A binder at this site on the CarD family transcriptional regulator from Eubacteriales faces a mixed surface. Strands, loops and helices meet there, placing greasy side chains, which favor burial, beside charged groups and exposed backbone, which need water or a polar partner.

Target sequence: MFQAGDVIVCGTHGVCRVECVGPLDGGGISRSGVEKGRIYYTLVPVYEKESVVFTPVDNQKIVIRPVLSREKALDLIDGMPTAEMLTITDEKRRETEYREALYACQAEALVKVLKTIYARRRTRLARGKKATDADSRYMKLAEDCLYGELAVSLGLERDQVRGFIRDRIGTAE

Starting nanobody (VHH): EVQLVESGGGVVQPGGSLRLSCVASRIIFSLTLVAWYRQTPGNQRDWLATILFPGLKFYADSVKGRFTVSRDNAKNTVYLQMNSLRPEDTALYYCRDLLDGYWGQGTLVTVSS

Structure prediction before any mutation:
């Protein structure tokens, strides 16, 4: 169970700070749908200072996990050249496969999504085509989540993460 | 094993200032995500401040404007500057590495006349 001051990953909200843990105040400002006596995290995404997320501590529908340690972040990066891509056998399911991997909110799944999209982008550009809108949206979401977390784990600015990866393994993609 | 070591605690009069330091016991251990807490007897540890590289800082309302967290990258040291100290700030102060969960042993701050 996380405590106030912790920095965690919360689903597609990415890296969040735990502002407090406890029942939501039912005194004068109770929101509809809040269960009395249930314990909630109050989370603030670290890169979106005006957002607040409330979620029960026992929510089974959203991934809440620690940020990767520096060592695990470096291991993930070192494994990127050999990481597998998503297996997409039905083009009608492509977006669903991207979404499922994003909602798993595991760093390895995000790497799979990004490798898949980067490879598809390269192939399309070689054939004179633009990236699809869907690929662009999911690339941005996955990059925001993964590079945001890696920036925290490695002690970097978000815009430095791509360069760090390139310097360490020889490619940013 | 990595241990965090706090220092800079002591006795100070109300209105005074202290600067706490947090270092890791091993030189190669980088302090990139650090939080400060305090604890009074019989109570849970209260979160005070967090510093996230490259300098994002977050504060509990109780210390906002009086306390400042900072990091000296060259010294691999995190600081908590405490100004306008009050008797209710008397506590044992801890730093914590949030990436691996290491705690320090604490440094005592006493604010009294």

Numbering runs sequentially along each chain rather than by an antibody scheme, and all mutations are in the nanobody. Every structure and binding outcome here was computed, and none was measured. The starting design had no reliably modelled position on the target.

## Trial 1: Positions 52 and 53

With Leu52→Phe and Phe53→Ile in CDR2, the nanobody was predicted to bind more weakly than the start. Neither design docked convincingly, so contacts could not explain the difference. The start remained the best design so far.

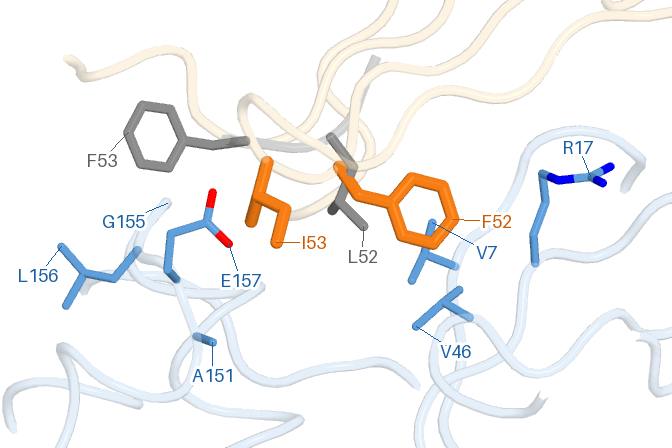
Leu52→Phe and Phe53→Ile with target Val7, Val46 and Gly155 to Glu157; close-ups show old side chains in gray, new ones in orange and target residues in blue. In every panel, a dashed line is a polar contact in that particular model; a bond that most other predictions lack is treated as absent in the text.

## Trial 2: Position 56

Leu56→Phe, also in CDR2, gave much tighter predicted binding. A well-defined complex appeared, with Phe56 against the target's Val46 and Tyr47. A broad, flat ring probably covered this hydrophobic and aromatic patch better than a branched leucine. The mutation was carried forward.

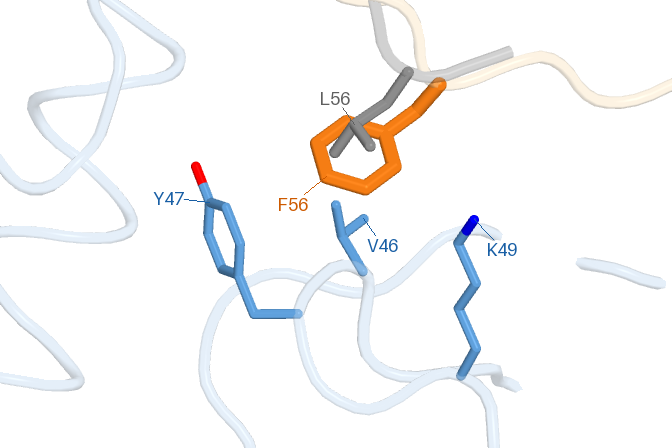
Leu56→Phe with target Val46, Tyr47 and Lys49.

## Trial 3: Positions 33 and 58

Leu33→Ser in CDR1 and Phe58→Trp in CDR2 were together predicted to bind much more weakly. Leu33 had rested on the target's Val7, whereas serine only grazed its Val152. Phe58 had covered target Val7 and Arg17, but tryptophan kept only Arg17.

The binder's Leu52 moved onto Val7, and its Arg96 formed a salt bridge with target Asp6, apparently without making up for the lost hydrophobic cover. Both mutations were dropped.

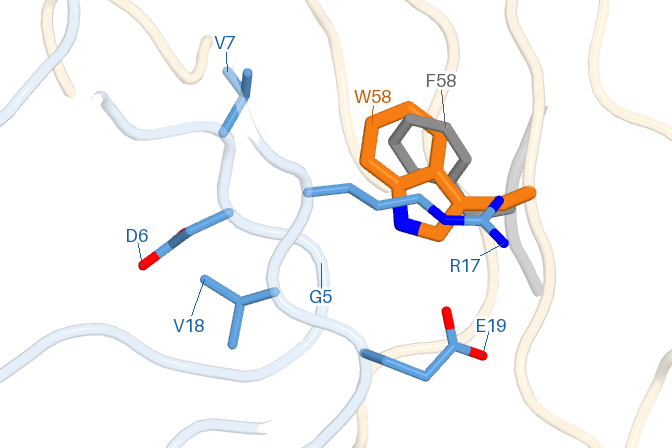
Phe58→Trp with target Val7, Arg17 and Glu19.

## Trial 4: Positions 30 and 58

Pairing Ser30→Met in CDR1 with Phe58→Trp produced a design predicted to bind more tightly. Ser30 had lacked a steady contact, and methionine just brushed the target's Arg70. With Leu33 present, Trp58 kept target Val7 and Arg17 and added Val46, as its larger ring might allow. This pointed to serine as the likelier problem in trial 3. Both mutations joined the best design so far.

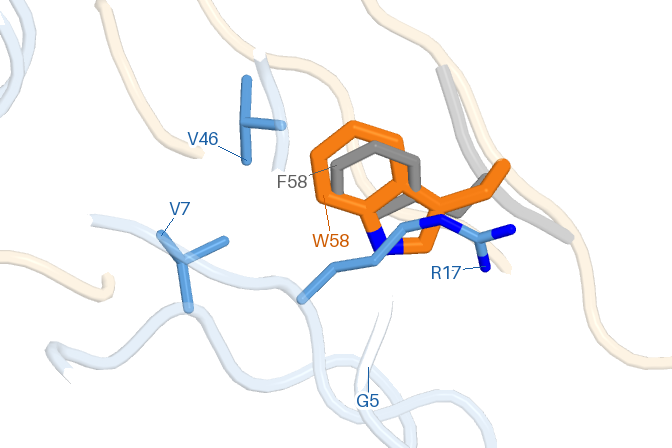
Phe58→Trp with target Val7, Arg17 and Val46.

## Trial 5: Positions 32, 52 and 56

Predicted binding became far weaker with Thr32→Val, Leu52→Ser and Phe56→Leu. The original residues had touched the target at Gly155, Val152 and the Val46/Tyr47 patch, respectively, and the variant had no dependable placement. Shrinking two hydrophobic contacts at once was a plausible cause. None was kept.

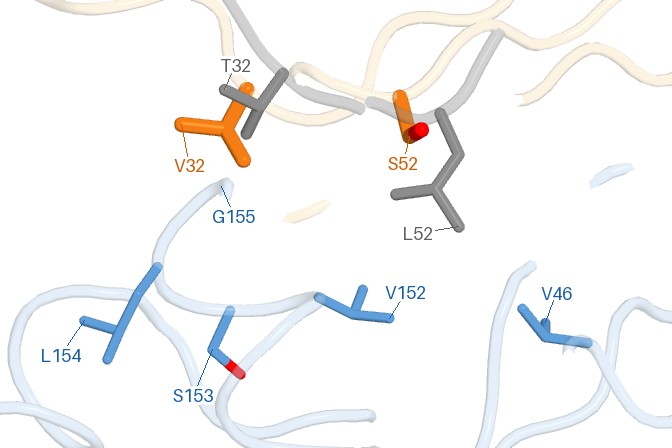
Thr32→Val and Leu52→Ser with target Val46 and Val152 to Gly155.

## Trial 6: Positions 56 and 101

Phe56→Leu with Gly101→Asp in CDR3 was expected to bind much more weakly. Leucine only skimmed target Val46 and Tyr47, where the ring had sat firmly, and neither residue at 101 made a lasting contact. The binder's Arg96 gained a salt bridge to target Asp6, but the lost ring probably mattered more, consistent with trial 2. The pair was discarded.

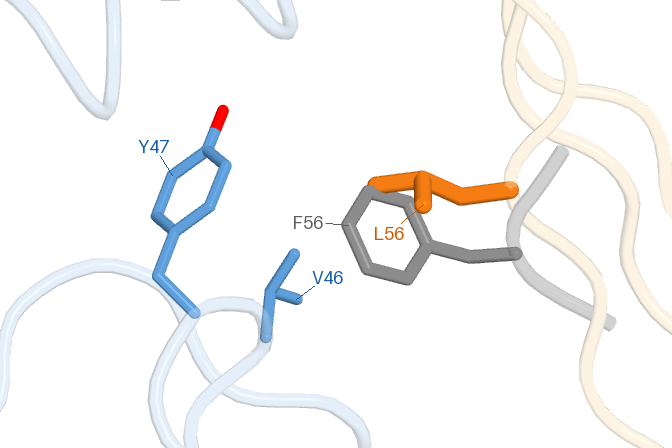
Phe56→Leu with target Val46 and Tyr47.

## Trial 7: Positions 32, 33 and 99

The model predicted much weaker binding for Thr32→Leu, Leu33→Trp and, in CDR3, Leu99→Val. Previously, Thr32 had met target Gly155, Leu33 had covered Val7, and Leu99 had lain against Val67 and Ser153. The variant could not be placed with confidence. Tryptophan may have been too bulky or valine too short, and all three were set aside.

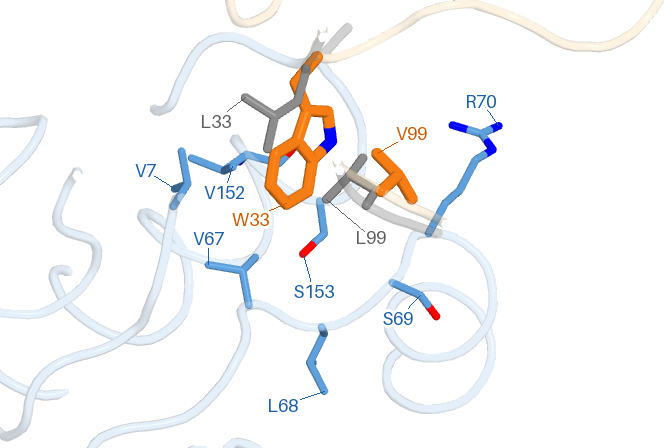
Leu33→Trp and Leu99→Val with target Val7, Val67 and Ser153.

## Trial 8: Positions 32, 54 and 98

A design carrying Thr32→Leu, Pro54→Val and Leu98→Gly was predicted to bind more tightly. In CDR1, Leu32 reached target Arg70 and Leu154 in place of Gly155. In CDR2, Val54 kept proline's contact with target Glu157 and added Leu156. In CDR3, glycine gave up only faint contacts with target Gly5 and Asp6.

The binder's Met30 also settled against Arg70, while its framework Tyr37 met target Gln3 and hydrogen-bonded to the Ala4 backbone. Phe53 lost target Leu156, and Trp58 lost Val7. Broader nonpolar contact plausibly explained the gain, though no single mutation could be credited. This became the best design so far.

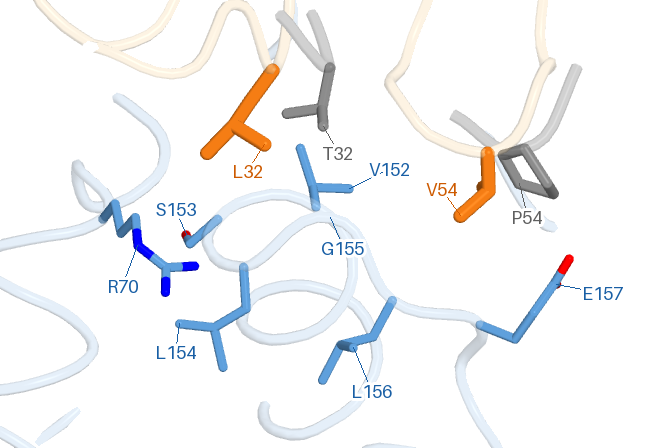
Thr32→Leu and Pro54→Val with target Arg70, Leu154, Leu156 and Glu157.

## Trial 9: Positions 53, 56 and 99

Phe53→Leu, Phe56→Tyr and Leu99→Tyr left the nanobody predicted to bind far more weakly. Phe53 had lain over target Gly155, Phe56 against Tyr47 and Lys49, and Leu99 against Val67 and Ser153. With no credible complex afterward, the cost of removing a ring could not be separated from that of adding two tyrosines. All were rejected.

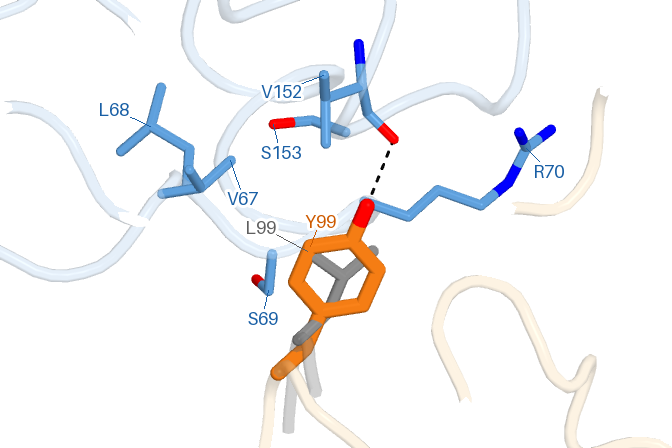
Leu99→Tyr with target Val67, Val152 and Ser153.

## Trial 10: Positions 54 and 99

For Val54→Leu with Leu99→Tyr, computed binding was much weaker. Val54 had touched target Leu156 and Glu157, and Leu99 its Val67 and Ser153, but the variant's placement was uncertain. Tyr99 was shared with trial 9, hinting that its bulky ring fitted poorly, although it was never tested alone. Neither mutation was retained.

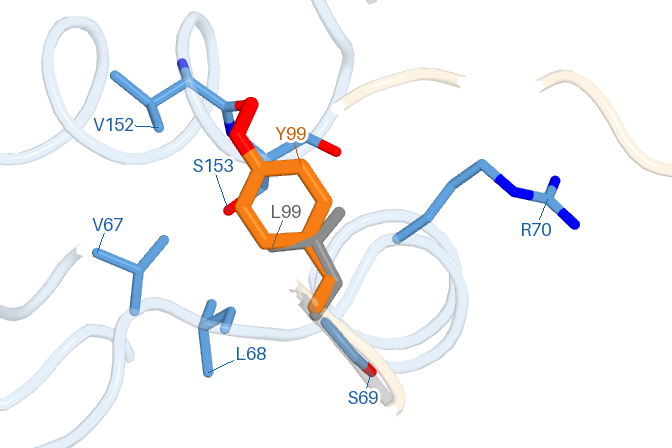
Leu99→Tyr with target Val67, Ser69 and Ser153.

## Trial 11: Position 58

Trp58→Phe alone was predicted to bind much more weakly. Tryptophan had spanned target Arg17 and Val46, while phenylalanine reached only Arg17. This isolated the value of tryptophan in this design, probably because its double ring could bridge both residues. Trp58 stayed.

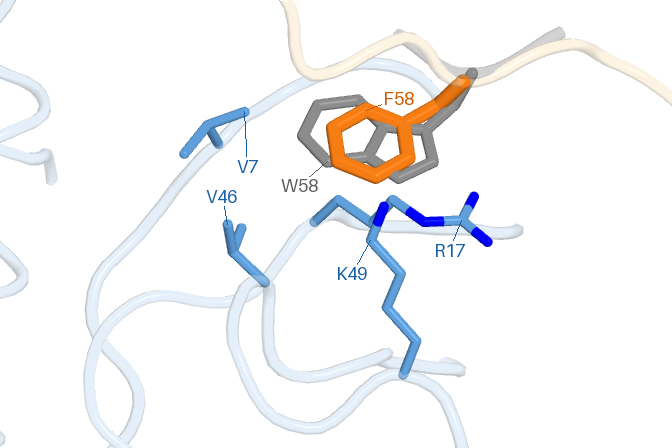
Trp58→Phe with target Val7, Arg17 and Val46.

## Trial 12: Positions 50 and 96

Thr50→Ile in CDR2 and Arg96→Lys in CDR3 brought far weaker predicted binding. Thr50 had hydrogen-bonded to the target's Gly5 backbone, Arg96 had paired with its Asp6, and the variant lacked a trustworthy docking. Isoleucine has no hydroxyl, and lysine keeps the charge but not arginine's forked hydrogen-bonding group, so either could have been responsible. Both were dropped.

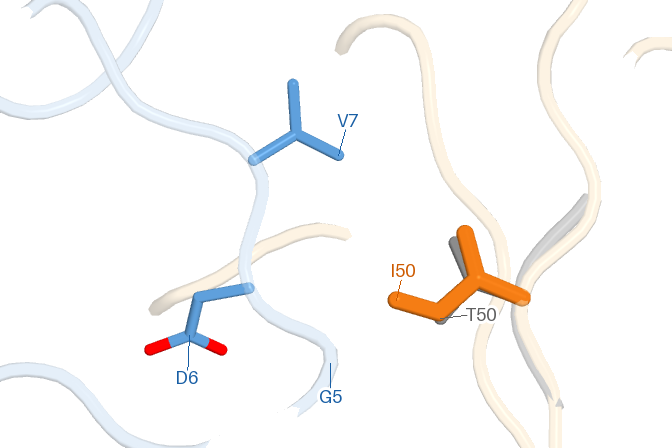
Thr50→Ile, laid onto the earlier design's pose, with target Gly5, Asp6 and Val7.

## Trial 13: Positions 33 and 96

Combining Leu33→Met with Arg96→His was expected to make binding much weaker. Methionine preserved the contact with target Val7, but histidine, shorter and mostly neutral, lost the salt bridge to Asp6. The binder's Trp58 regained Val7, while its Met30 left target Arg70. The missing charge pair was the likeliest cause, and neither mutation was kept.

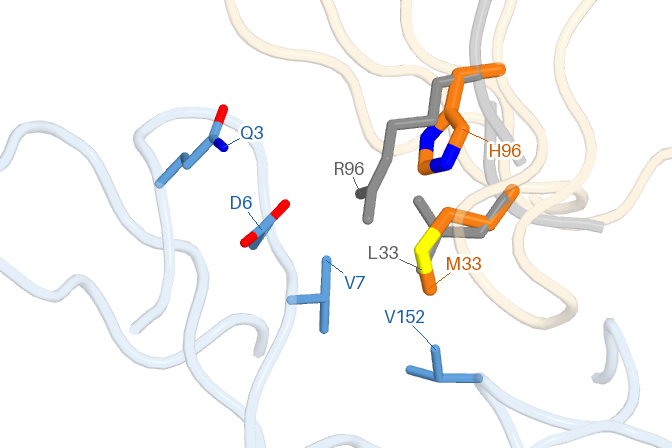
Leu33→Met and Arg96→His with target Asp6 and Val7.

## Trial 14: Positions 53, 96 and 100

With Phe53→Ile, Arg96→Phe and Asp100→Glu, the prediction was for much weaker binding. Phe53 had covered target Gly155, Arg96 had paired with Asp6, and Asp100 in CDR3 had grazed Ser69. No convincing complex remained. Phenylalanine cannot form a salt bridge, which may have contributed. The best design so far was unchanged.

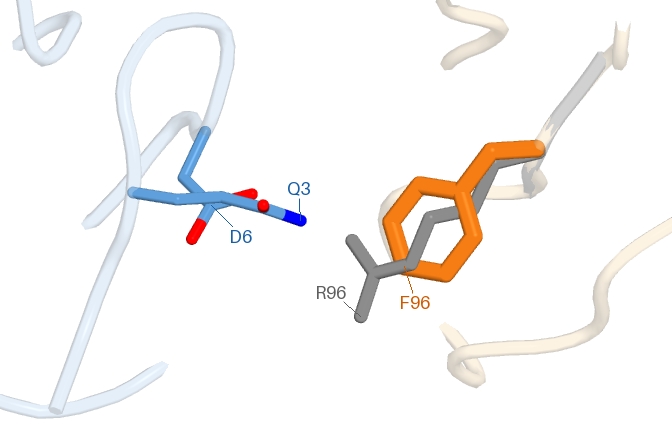
Arg96→Phe, laid onto the earlier design's pose, with target Gln3 and Asp6.

## Trial 15: Position 58

On its own, Trp58→Val was predicted to bind far more weakly. Tryptophan's contacts with target Arg17 and Val46 gave way to an uncertain placement of the whole nanobody. Valine was presumably too small to span them, and it was discarded.

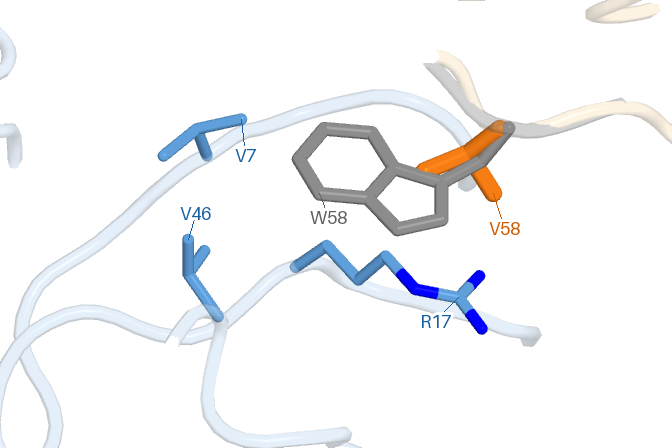
Trp58→Val, laid onto the earlier design's pose, with target Val7, Arg17 and Val46.

## The design and the site

The overall best came from trial 8 and carried Ser30→Met, Thr32→Leu, Pro54→Val, Leu56→Phe, Phe58→Trp and Leu98→Gly. It had a confidently modelled interface and was predicted to bind far more tightly than the start.

Final nanobody: EVQLVESGGGVVQPGGSLRLSCVASRIIFMLLLVAWYRQTPGNQRDWLATILFVGFKWYADSVKGRFTVSRDNAKNTVYLQMNSLRPEDTALYYCRDGLDGYWGQGTLVTVSS

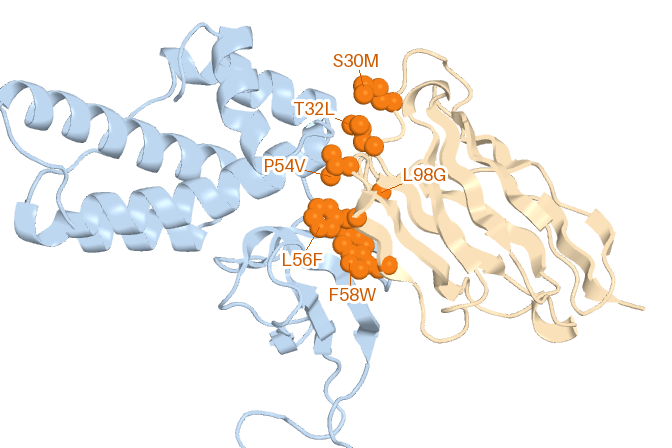
The whole final complex, with the target in pale blue, the binder in pale orange and side chains that differ from the start as orange spheres.

The predictions most clearly favor two CDR2 aromatics, each tested alone: Phe56 against target Tyr47 and Lys49, and Trp58 across target Arg17 and Val46.

With less certainty, they favor nonpolar side chains around these: Met30 and Leu32 at target Arg70, Leu33 on Val7, Leu52 on Val152, Phe53 over Gly155, Val54 at Leu156 and Leu99 at Val67. The target's Gln3 to Asp6 stretch appears to want polar partners, supplied by the binder's Tyr37, Thr50 and Arg96, with framework Trp47 covering Ala4 and Gly5. The binder's Asp61 sat near target Glu19, a possible repulsion that went untested.

The predictions argue most strongly against leucine at 56 and smaller side chains at 58. Replacing Leu33, Arg96 or Leu99 also looks risky, though those changes always came with other mutations.